Fitting a nanobody to an HTH cro/C1-type domain

How do we grip a surface where greasy side chains, polar groups and exposed backbone lie side by side? Covering the greasy parts pays, but every polar group we take away from water needs a new partner. That is the problem posed by the helices and loops of our target, an HTH cro/C1-type domain-containing protein.

Here is the target: MEMYNPPHPGEVIKGLWLKPANISITEAAKALAVSRKTLSKIINGNGSVTPEMAVRLSIALGGSAESWIGHQVTYDLWQIKQYKHELGVNVLKVA

And here is our starting binder, a nanobody: QVQLQESGGGLVQAGGSLRLSCAASGNTDSIDLMGWYRQAPGKEREFVAAIFISGMTAYADSVKGRFTISRDNAKNTVYLQMNSLKPEDTAVYYCASLLNDYWGQGTQVTVSS

In silico complex, binder last:
């Protein structure tokens, strides 16, 4: 079934890499060639995997960049769908 | 779309073993990362183990040395061998296609003391 309450990509990175390798966010950021702040936001669920980050993750951890981006999109959509009725958007009818 | 079906759960005494299976079906061409999460009653879902198509693996500290994840790419199936089971391993175990965003329906594992 489609993933209910998918984990943020940061949880996946932490569970696959940071915890098993016992490395800090600072060390992981150096390996990805990004700032610690950029990676920390993603790890903590406050930042997004951009297309460039998805390429970096695919090189460092595996998977495809498309898969990393897709997971981010799935997470974002699930979050927004929890309040979609509050968006105030109506079906557009053309007269 | 992908469907994930877990099997192999059940009741076992502490110190025992179980082997969970997760068969993927449907459009499985790009299942890069497969894994297991578990959720005990009243607790948050927690990571257990994961395996990339490359064979790279990761484990939660609480299961290292006791659990082994493996995959058979020809069968699109992932396995979790659980040895030396403890009562605290009791949970519903969910198979996941983590980057393709599918859960299985879960299989109950109960470890009696």
């Amino acid at each position: 079934m489609e993933m209910y309450n998918p984990p943020h990509p940061g949880e996946v990175i932490k569970g696959l890499w940071l915890k098993p390798a016992n490395i800090s966010i600072t060390e992981a950021a150096k390996a990805l060639a990004v700032s610690r702040k950029t990676l920390s936001k993603i790890i903590n669920g406050n930042g997004s995997v951009t297309p460039e980050m998805a390429v970096r993750l695919s090189i460092a951890l595996g998977g495809s960049a498309e898969s990393w981006i897709g997971h981010q999109v799935t997470y974002d959509l699930w979050q927004i769908k929890q309040y979609k009725h509050e968006l105030g958007v109506n079906v557009l009818k053309v007269a | 779309q992908v469907q994930l079906q877990e099997s192999g759960g059940g009741l076992v005494q502490a110190g025992g073993s179980l082997r969970l299976s997760c068969a993927a079906s449907g459009n499985t061409d790009s299942i890069d990362l497969m894994g297991w999460y578990r959720q005990a009653p009243g607790k948050e879902r927690e990571f257990v183990a994961a395996i990339f198509i490359s064979g790279m693996t990761a484990y939660a500290d609480s299961v290292k040395g006791r659990f082994t994840i493996s995959r058979d790419n020809a069968k699109n199936t992932v396995y979790l061998q659980m040895n030396s089971l403890k009562p605290e391993d009791t949970a519903v175990y969910y198979c996941a296609s983590l980057l393709n965003d599918y859960w299985g329906q879960g299989t109950q594992v109960t470890v009696s003391s």

All the structures and changes in binding are computed, with nothing measured. Numbering runs sequentially along each chain, without an antibody scheme. Each trial mutates the best design so far, which we call the template.

We begin in the binder's CDR1 loop. Incorporating Leu33 to Val is predicted to reduce affinity. The leucine rests against target Leu16, and with valine the complex cannot be placed reliably. Perhaps the shorter side chain fails to reach its partner.

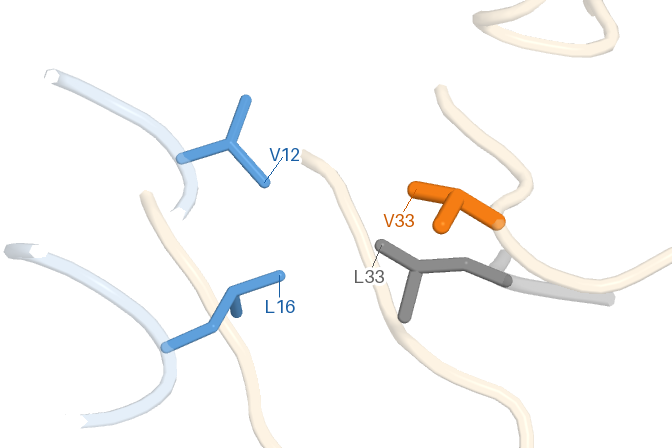
Leu33 to Val near target Val12 and Leu16, with the old side chain gray, the new one orange and target residues blue. Only one of the repeated predictions is pictured each time, with dashes for its possible hydrogen bonds; some don't hold up in repeat predictions, and the text doesn't count them.

Trial two moves to CDR3. According to the structural model, Leu99 to Asn decreases binding. The leucine lies against target Ser67, Trp68 and His71, while the variant has no dependable pose. A neutral amide may offer too little in exchange for that packing.

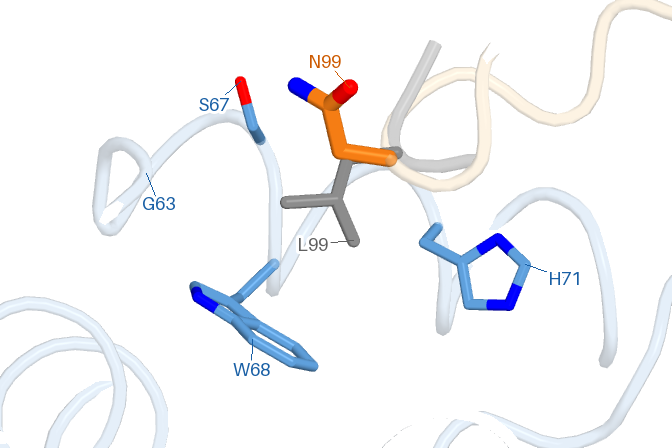
Leu99 to Asn, overlaid on the template's pose, with target Ser67, Trp68 and His71.

Trial three, Leu33 to Gly with Ala50 to Leu, versus the template: weaker predicted binding. Glycine removes the side chain that meets target Leu16, and leucine adds bulk in CDR2, where alanine only grazes that same residue. The resulting arrangement is uncertain, and either mutation could be responsible.

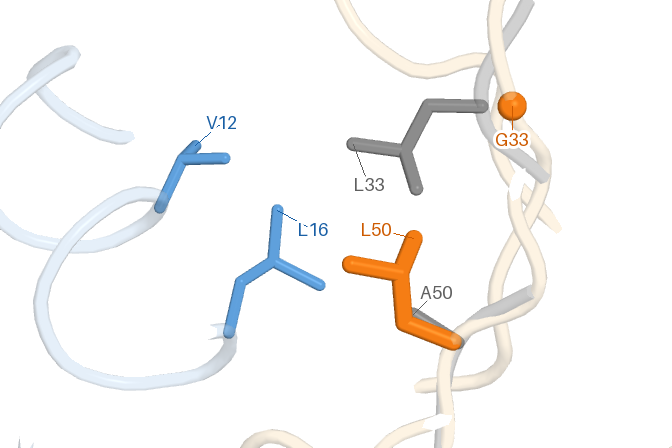
Leu33 to Gly and Ala50 to Leu, overlaid on the template's pose, with target Val12 and Leu16.

Once Leu99 to Ser is introduced in trial four, the modelled interaction weakens. No convincing pose emerges, and serine is probably too small to replace leucine against target Ser67, Trp68 and His71. Our template is still the starting design.

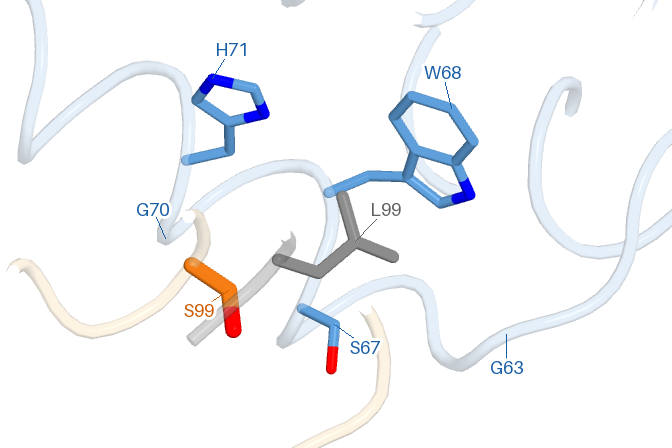
Leu99 to Ser beside target Ser67, Trp68 and His71.

In trial five, incorporating Tyr59 to Ala and Asp101 to Gly is expected to boost affinity. Position 59, in CDR2, has no steady target contact before or after. In CDR3, glycine gives up the aspartate's packing and hydrogen bonds with target His71 and Thr74, but keeps the backbone bond to target Met3. Binder Arg45 also gains a hydrogen bond to the backbone of target Tyr4. The loop may settle more easily, though we cannot divide the credit. Both mutations enter the template.

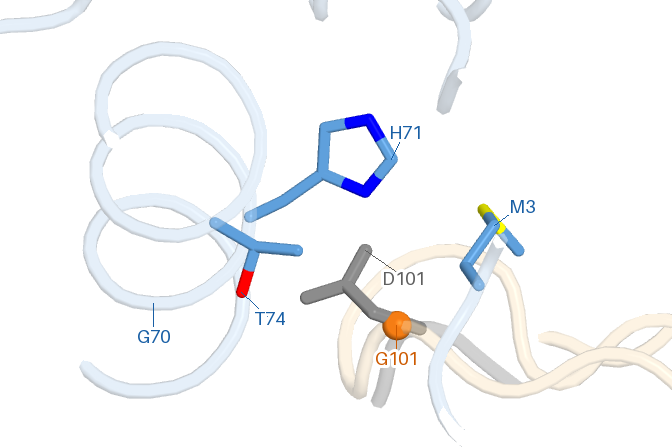
Asp101 to Gly with target Met3, His71 and Thr74.

For trial six, the model says that Leu98 to Thr decreases binding. This CDR3 position keeps its backbone hydrogen bond to target His71, so the contacts leave the loss unexplained. Leucine stays.

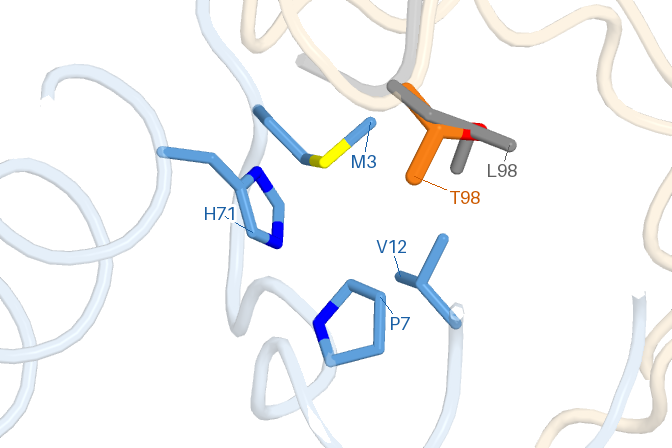
Leu98 to Thr among target Met3, Pro7, Val12 and His71.

Trial seven sets Ser30 to Ala, Phe52 to Met and Tyr102 to Ser against the template, and the prediction is weaker binding. Binder Ser30 only brushes target Ser67, but Phe52 covers target Leu16, Leu61, Gly62 and Gly63, and Tyr102 leans on target Met1 and Glu2. Losing those aromatic rings is a plausible cost, although the variant cannot be positioned reliably and no mutation is tested alone.

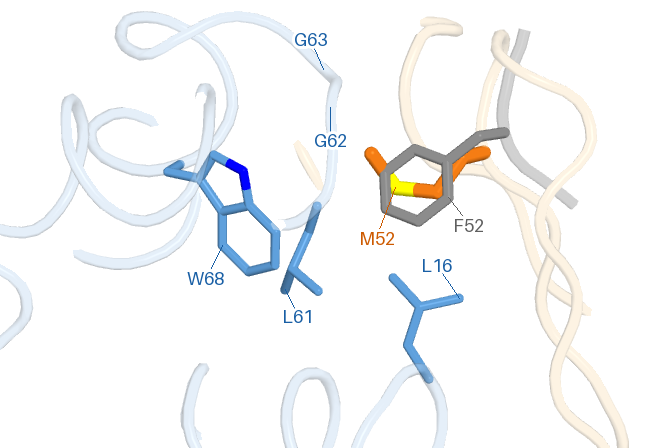
Phe52 to Met with target Leu16, Leu61, Gly62 and Gly63.

Once Gly101 to His is introduced in trial eight, the computed interaction weakens. Glycine bonds backbone to backbone with target Met3, whereas histidine leaves the pose in doubt. This turn may have little room for a ring, and we keep glycine.

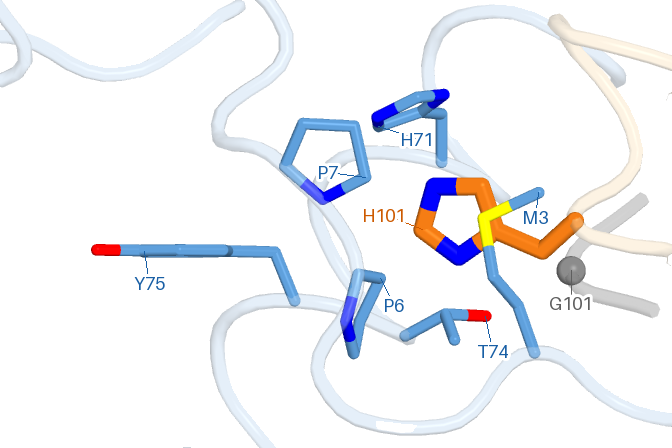
Gly101 to His near target Met3, His71 and Thr74.

In trial nine, incorporating Leu99 to Asp is predicted to raise affinity. Leucine's packing on target Trp68 and His71 goes. Aspartate instead hydrogen-bonds to target Ser67 and nestles against it and Gly70, while its backbone bonds to target Thr74. In the framework, binder Tyr37 gains a hydrogen bond to target Glu11, and binder Trp103 settles against target Met1. A carboxylate may accept the serine's hydrogen bond better than asparagine or serine could, though those were tried on an earlier template. We carry Asp99 forward.

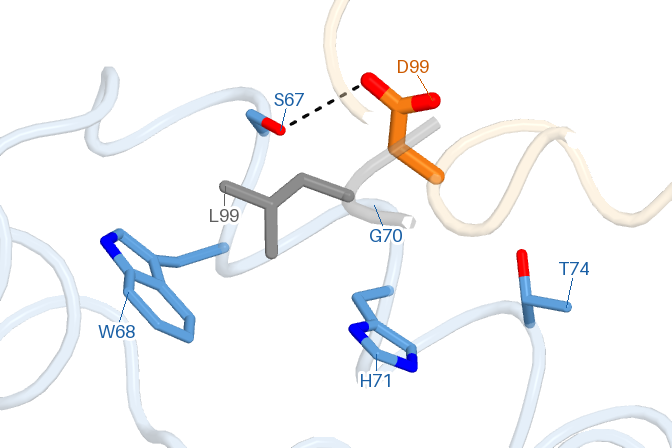
Leu99 to Asp with target Ser67, Gly70 and Thr74.

Trial ten returns to CDR1. According to the model, Asp32 to Ile sharply decreases binding. The aspartate hydrogen-bonds to target Ser64 and touches Ser67, and the variant finds no trustworthy pose. A bulky, branched hydrocarbon probably sits badly beside these hydroxyls.

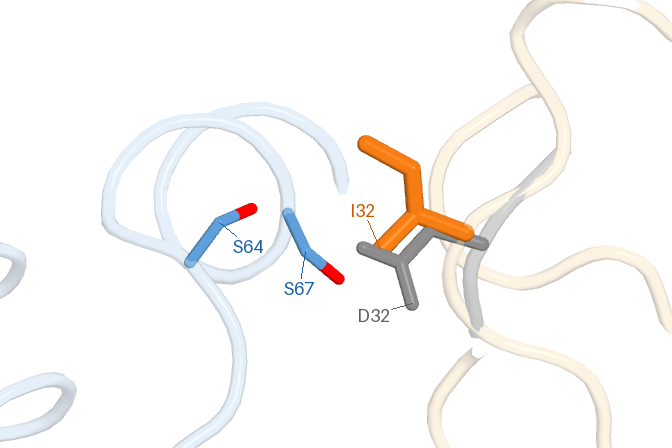
Asp32 to Ile beside target Ser64 and Ser67.

Trial eleven, Leu98 to Thr versus the present template: roughly equivalent predicted binding. Threonine keeps leucine's contacts with target Pro7 and His71, reaches Met3, and hydrogen-bonds to His71 and, through its own backbone, Thr74. Losses elsewhere may cancel these gains: binder Leu33 leaves target His71, and binder Tyr37 and Arg45 lose their bonds to target Glu11 and Tyr4, respectively. The template stands.

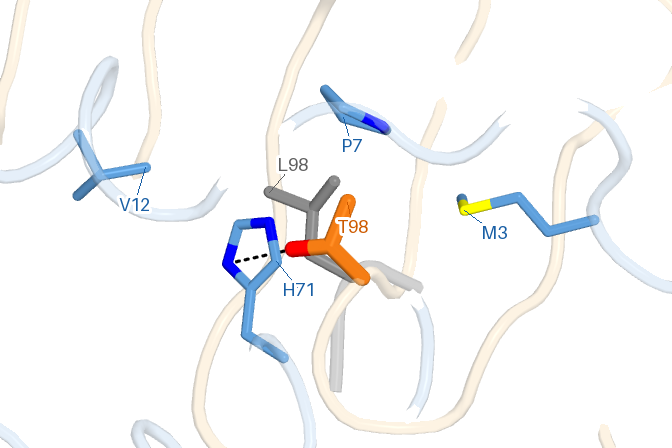
Leu98 to Thr with target Met3, Pro7 and His71.

With Leu98 to Phe in trial twelve, the predicted interaction weakens. The ring adds target Met3 to the Pro7 and His71 contacts, and binder Gln105 meets target Met1, but binder Tyr37 loses its bond to target Glu11. The larger side chain may shift the rest of the interface.

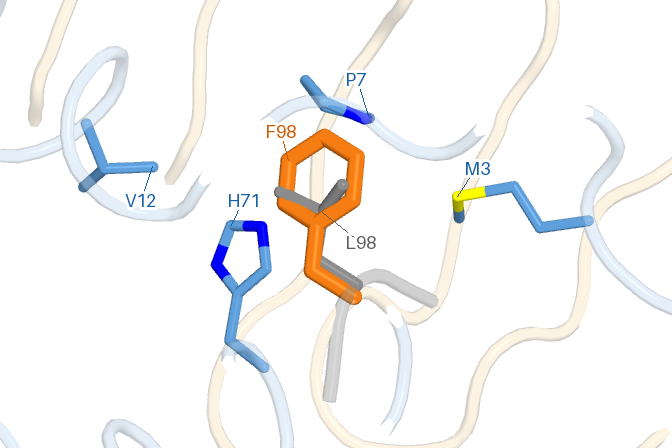
Leu98 to Phe with target Met3, Pro7 and His71.

In trial thirteen, incorporating Met56 to Arg, Thr57 to Ala and Ser97 to Val is expected to boost affinity. In CDR2, methionine lies on target Leu16, Leu61 and Gly62. Arginine keeps the Leu16 contact and hydrogen-bonds to the backbone of Leu61, a natural job for a greasy stem with a polar tip. Binder positions 57 and 97 still just skim target Leu16 and Met3, respectively, and binder Arg45 loses its bond to target Tyr4. Arginine is a tempting explanation, but the mutations come together, and all join the template.

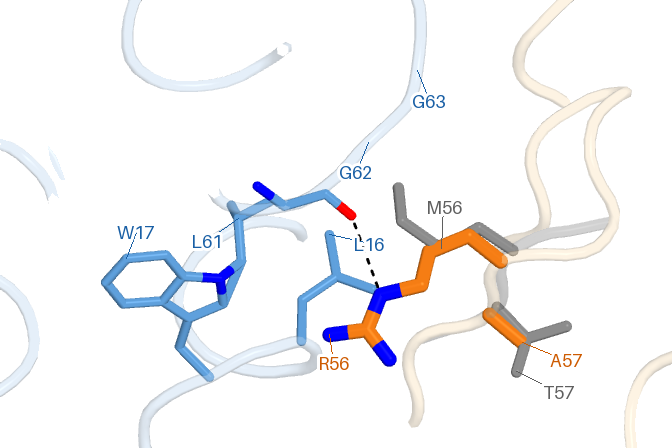
Met56 to Arg and Thr57 to Ala near target Leu16, Leu61 and Gly62.

In trial fourteen, the model indicates that Leu98 to Thr decreases binding on this new template. Threonine trades packing on target His71 for a hydrogen bond, keeps Pro7 and adds Met3. Binder Asp32, Phe47 and Phe52 gain contacts, but Phe47 leaves target Glu11 and Val12, and binder Tyr37 leaves target Pro7. That lost framework packing may outweigh the gains.

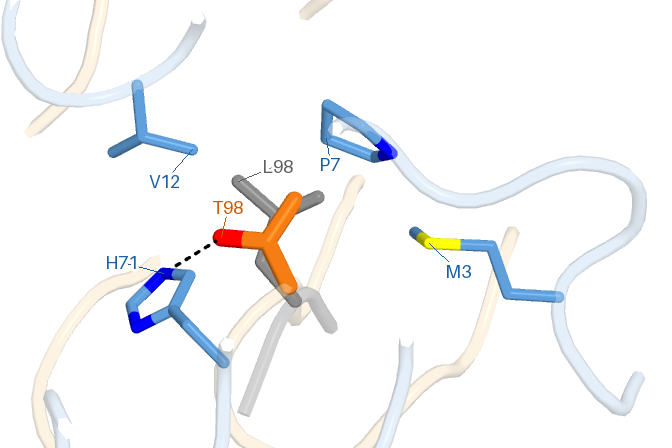
Leu98 to Thr near target Pro7, Val12 and His71.

Trial fifteen, Asp32 to Gly versus the template: stronger predicted binding. The hydrogen bond to target Ser64 disappears, and only a glancing touch on Ser67 remains, so contacts alone do not explain the gain. Given the isoleucine result, we might infer that this spot prefers little bulk or a flexible backbone. Glycine is kept.

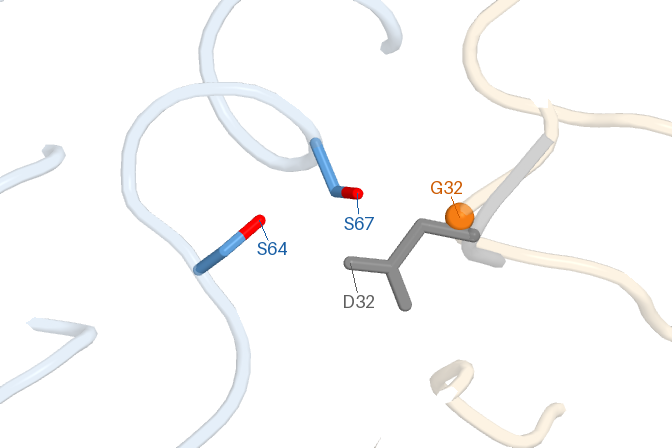
Asp32 to Gly beside target Ser64 and Ser67.

Once Arg56 to His, Ala58 to Leu and Asn100 to Lys are introduced in trial sixteen, the modelled interaction weakens greatly. In the template, Arg56 bonds to the backbones of target Leu16 and Leu61, Ala58 fits against target Val12, Gly15 and Leu16, and Asn100 hardly reaches target Thr74. Histidine may fall short and leucine may crowd the helix, but with combined mutations and no credible pose, the cause stays open.

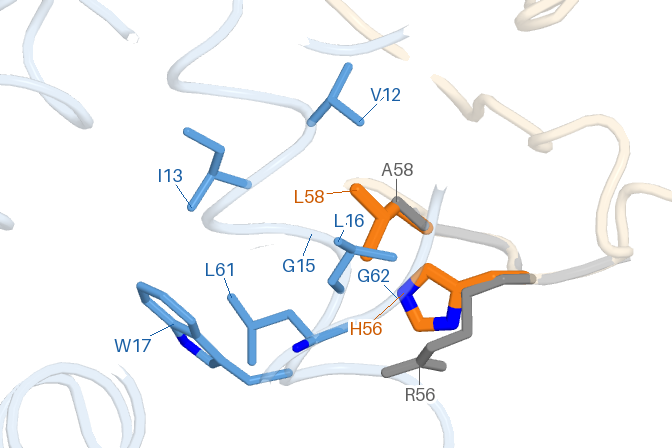
Arg56 to His and Ala58 to Leu, overlaid on the template's pose, with target Val12, Gly15, Leu16 and Leu61.

The best design is therefore the one from trial fifteen, with a confidently modelled interface and far better predicted binding than the start. It carries Asp32 to Gly, Met56 to Arg, Thr57 to Ala, Tyr59 to Ala, Ser97 to Val, Leu99 to Asp and Asp101 to Gly.

Here is its sequence: QVQLQESGGGLVQAGGSLRLSCAASGNTDSIGLMGWYRQAPGKEREFVAAIFISGRAAAADSVKGRFTISRDNAKNTVYLQMNSLKPEDTAVYYCAVLDNGYWGQGTQVTVSS

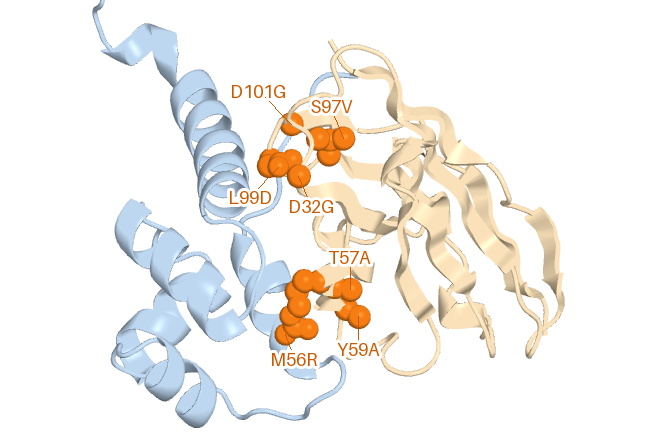
The final complex, with the target pale blue, the binder pale orange and side chains that differ from the start as orange spheres.

So what does this target want? The predictions favor a binder that pairs with exposed backbone: Gly101 with target Met3, Trp103 with target Met1 and Tyr4, Arg45 with target Asn5, Ala59 with target Gly15, Lys64 with target Leu18, and the long Arg56 with target Leu16 and Leu61. Around these bonds, the binder's aromatic Tyr37, Phe47, Phe52 and Tyr102 supply packing, and its leucines at 33 and 98 rest on target His71.

The predictions also favor aspartate at binder position 99, facing target Ser67, and glycine at 32 and 101. They argue against branched bulk at 32, histidine at 101, small neutral polar residues at 99, shortening Leu33, and swapping Leu98 for threonine or phenylalanine. More tentatively, since the evidence comes from combined mutations, they favor keeping the binder's rings at 52 and 102 and its small alanines at 50 and 58.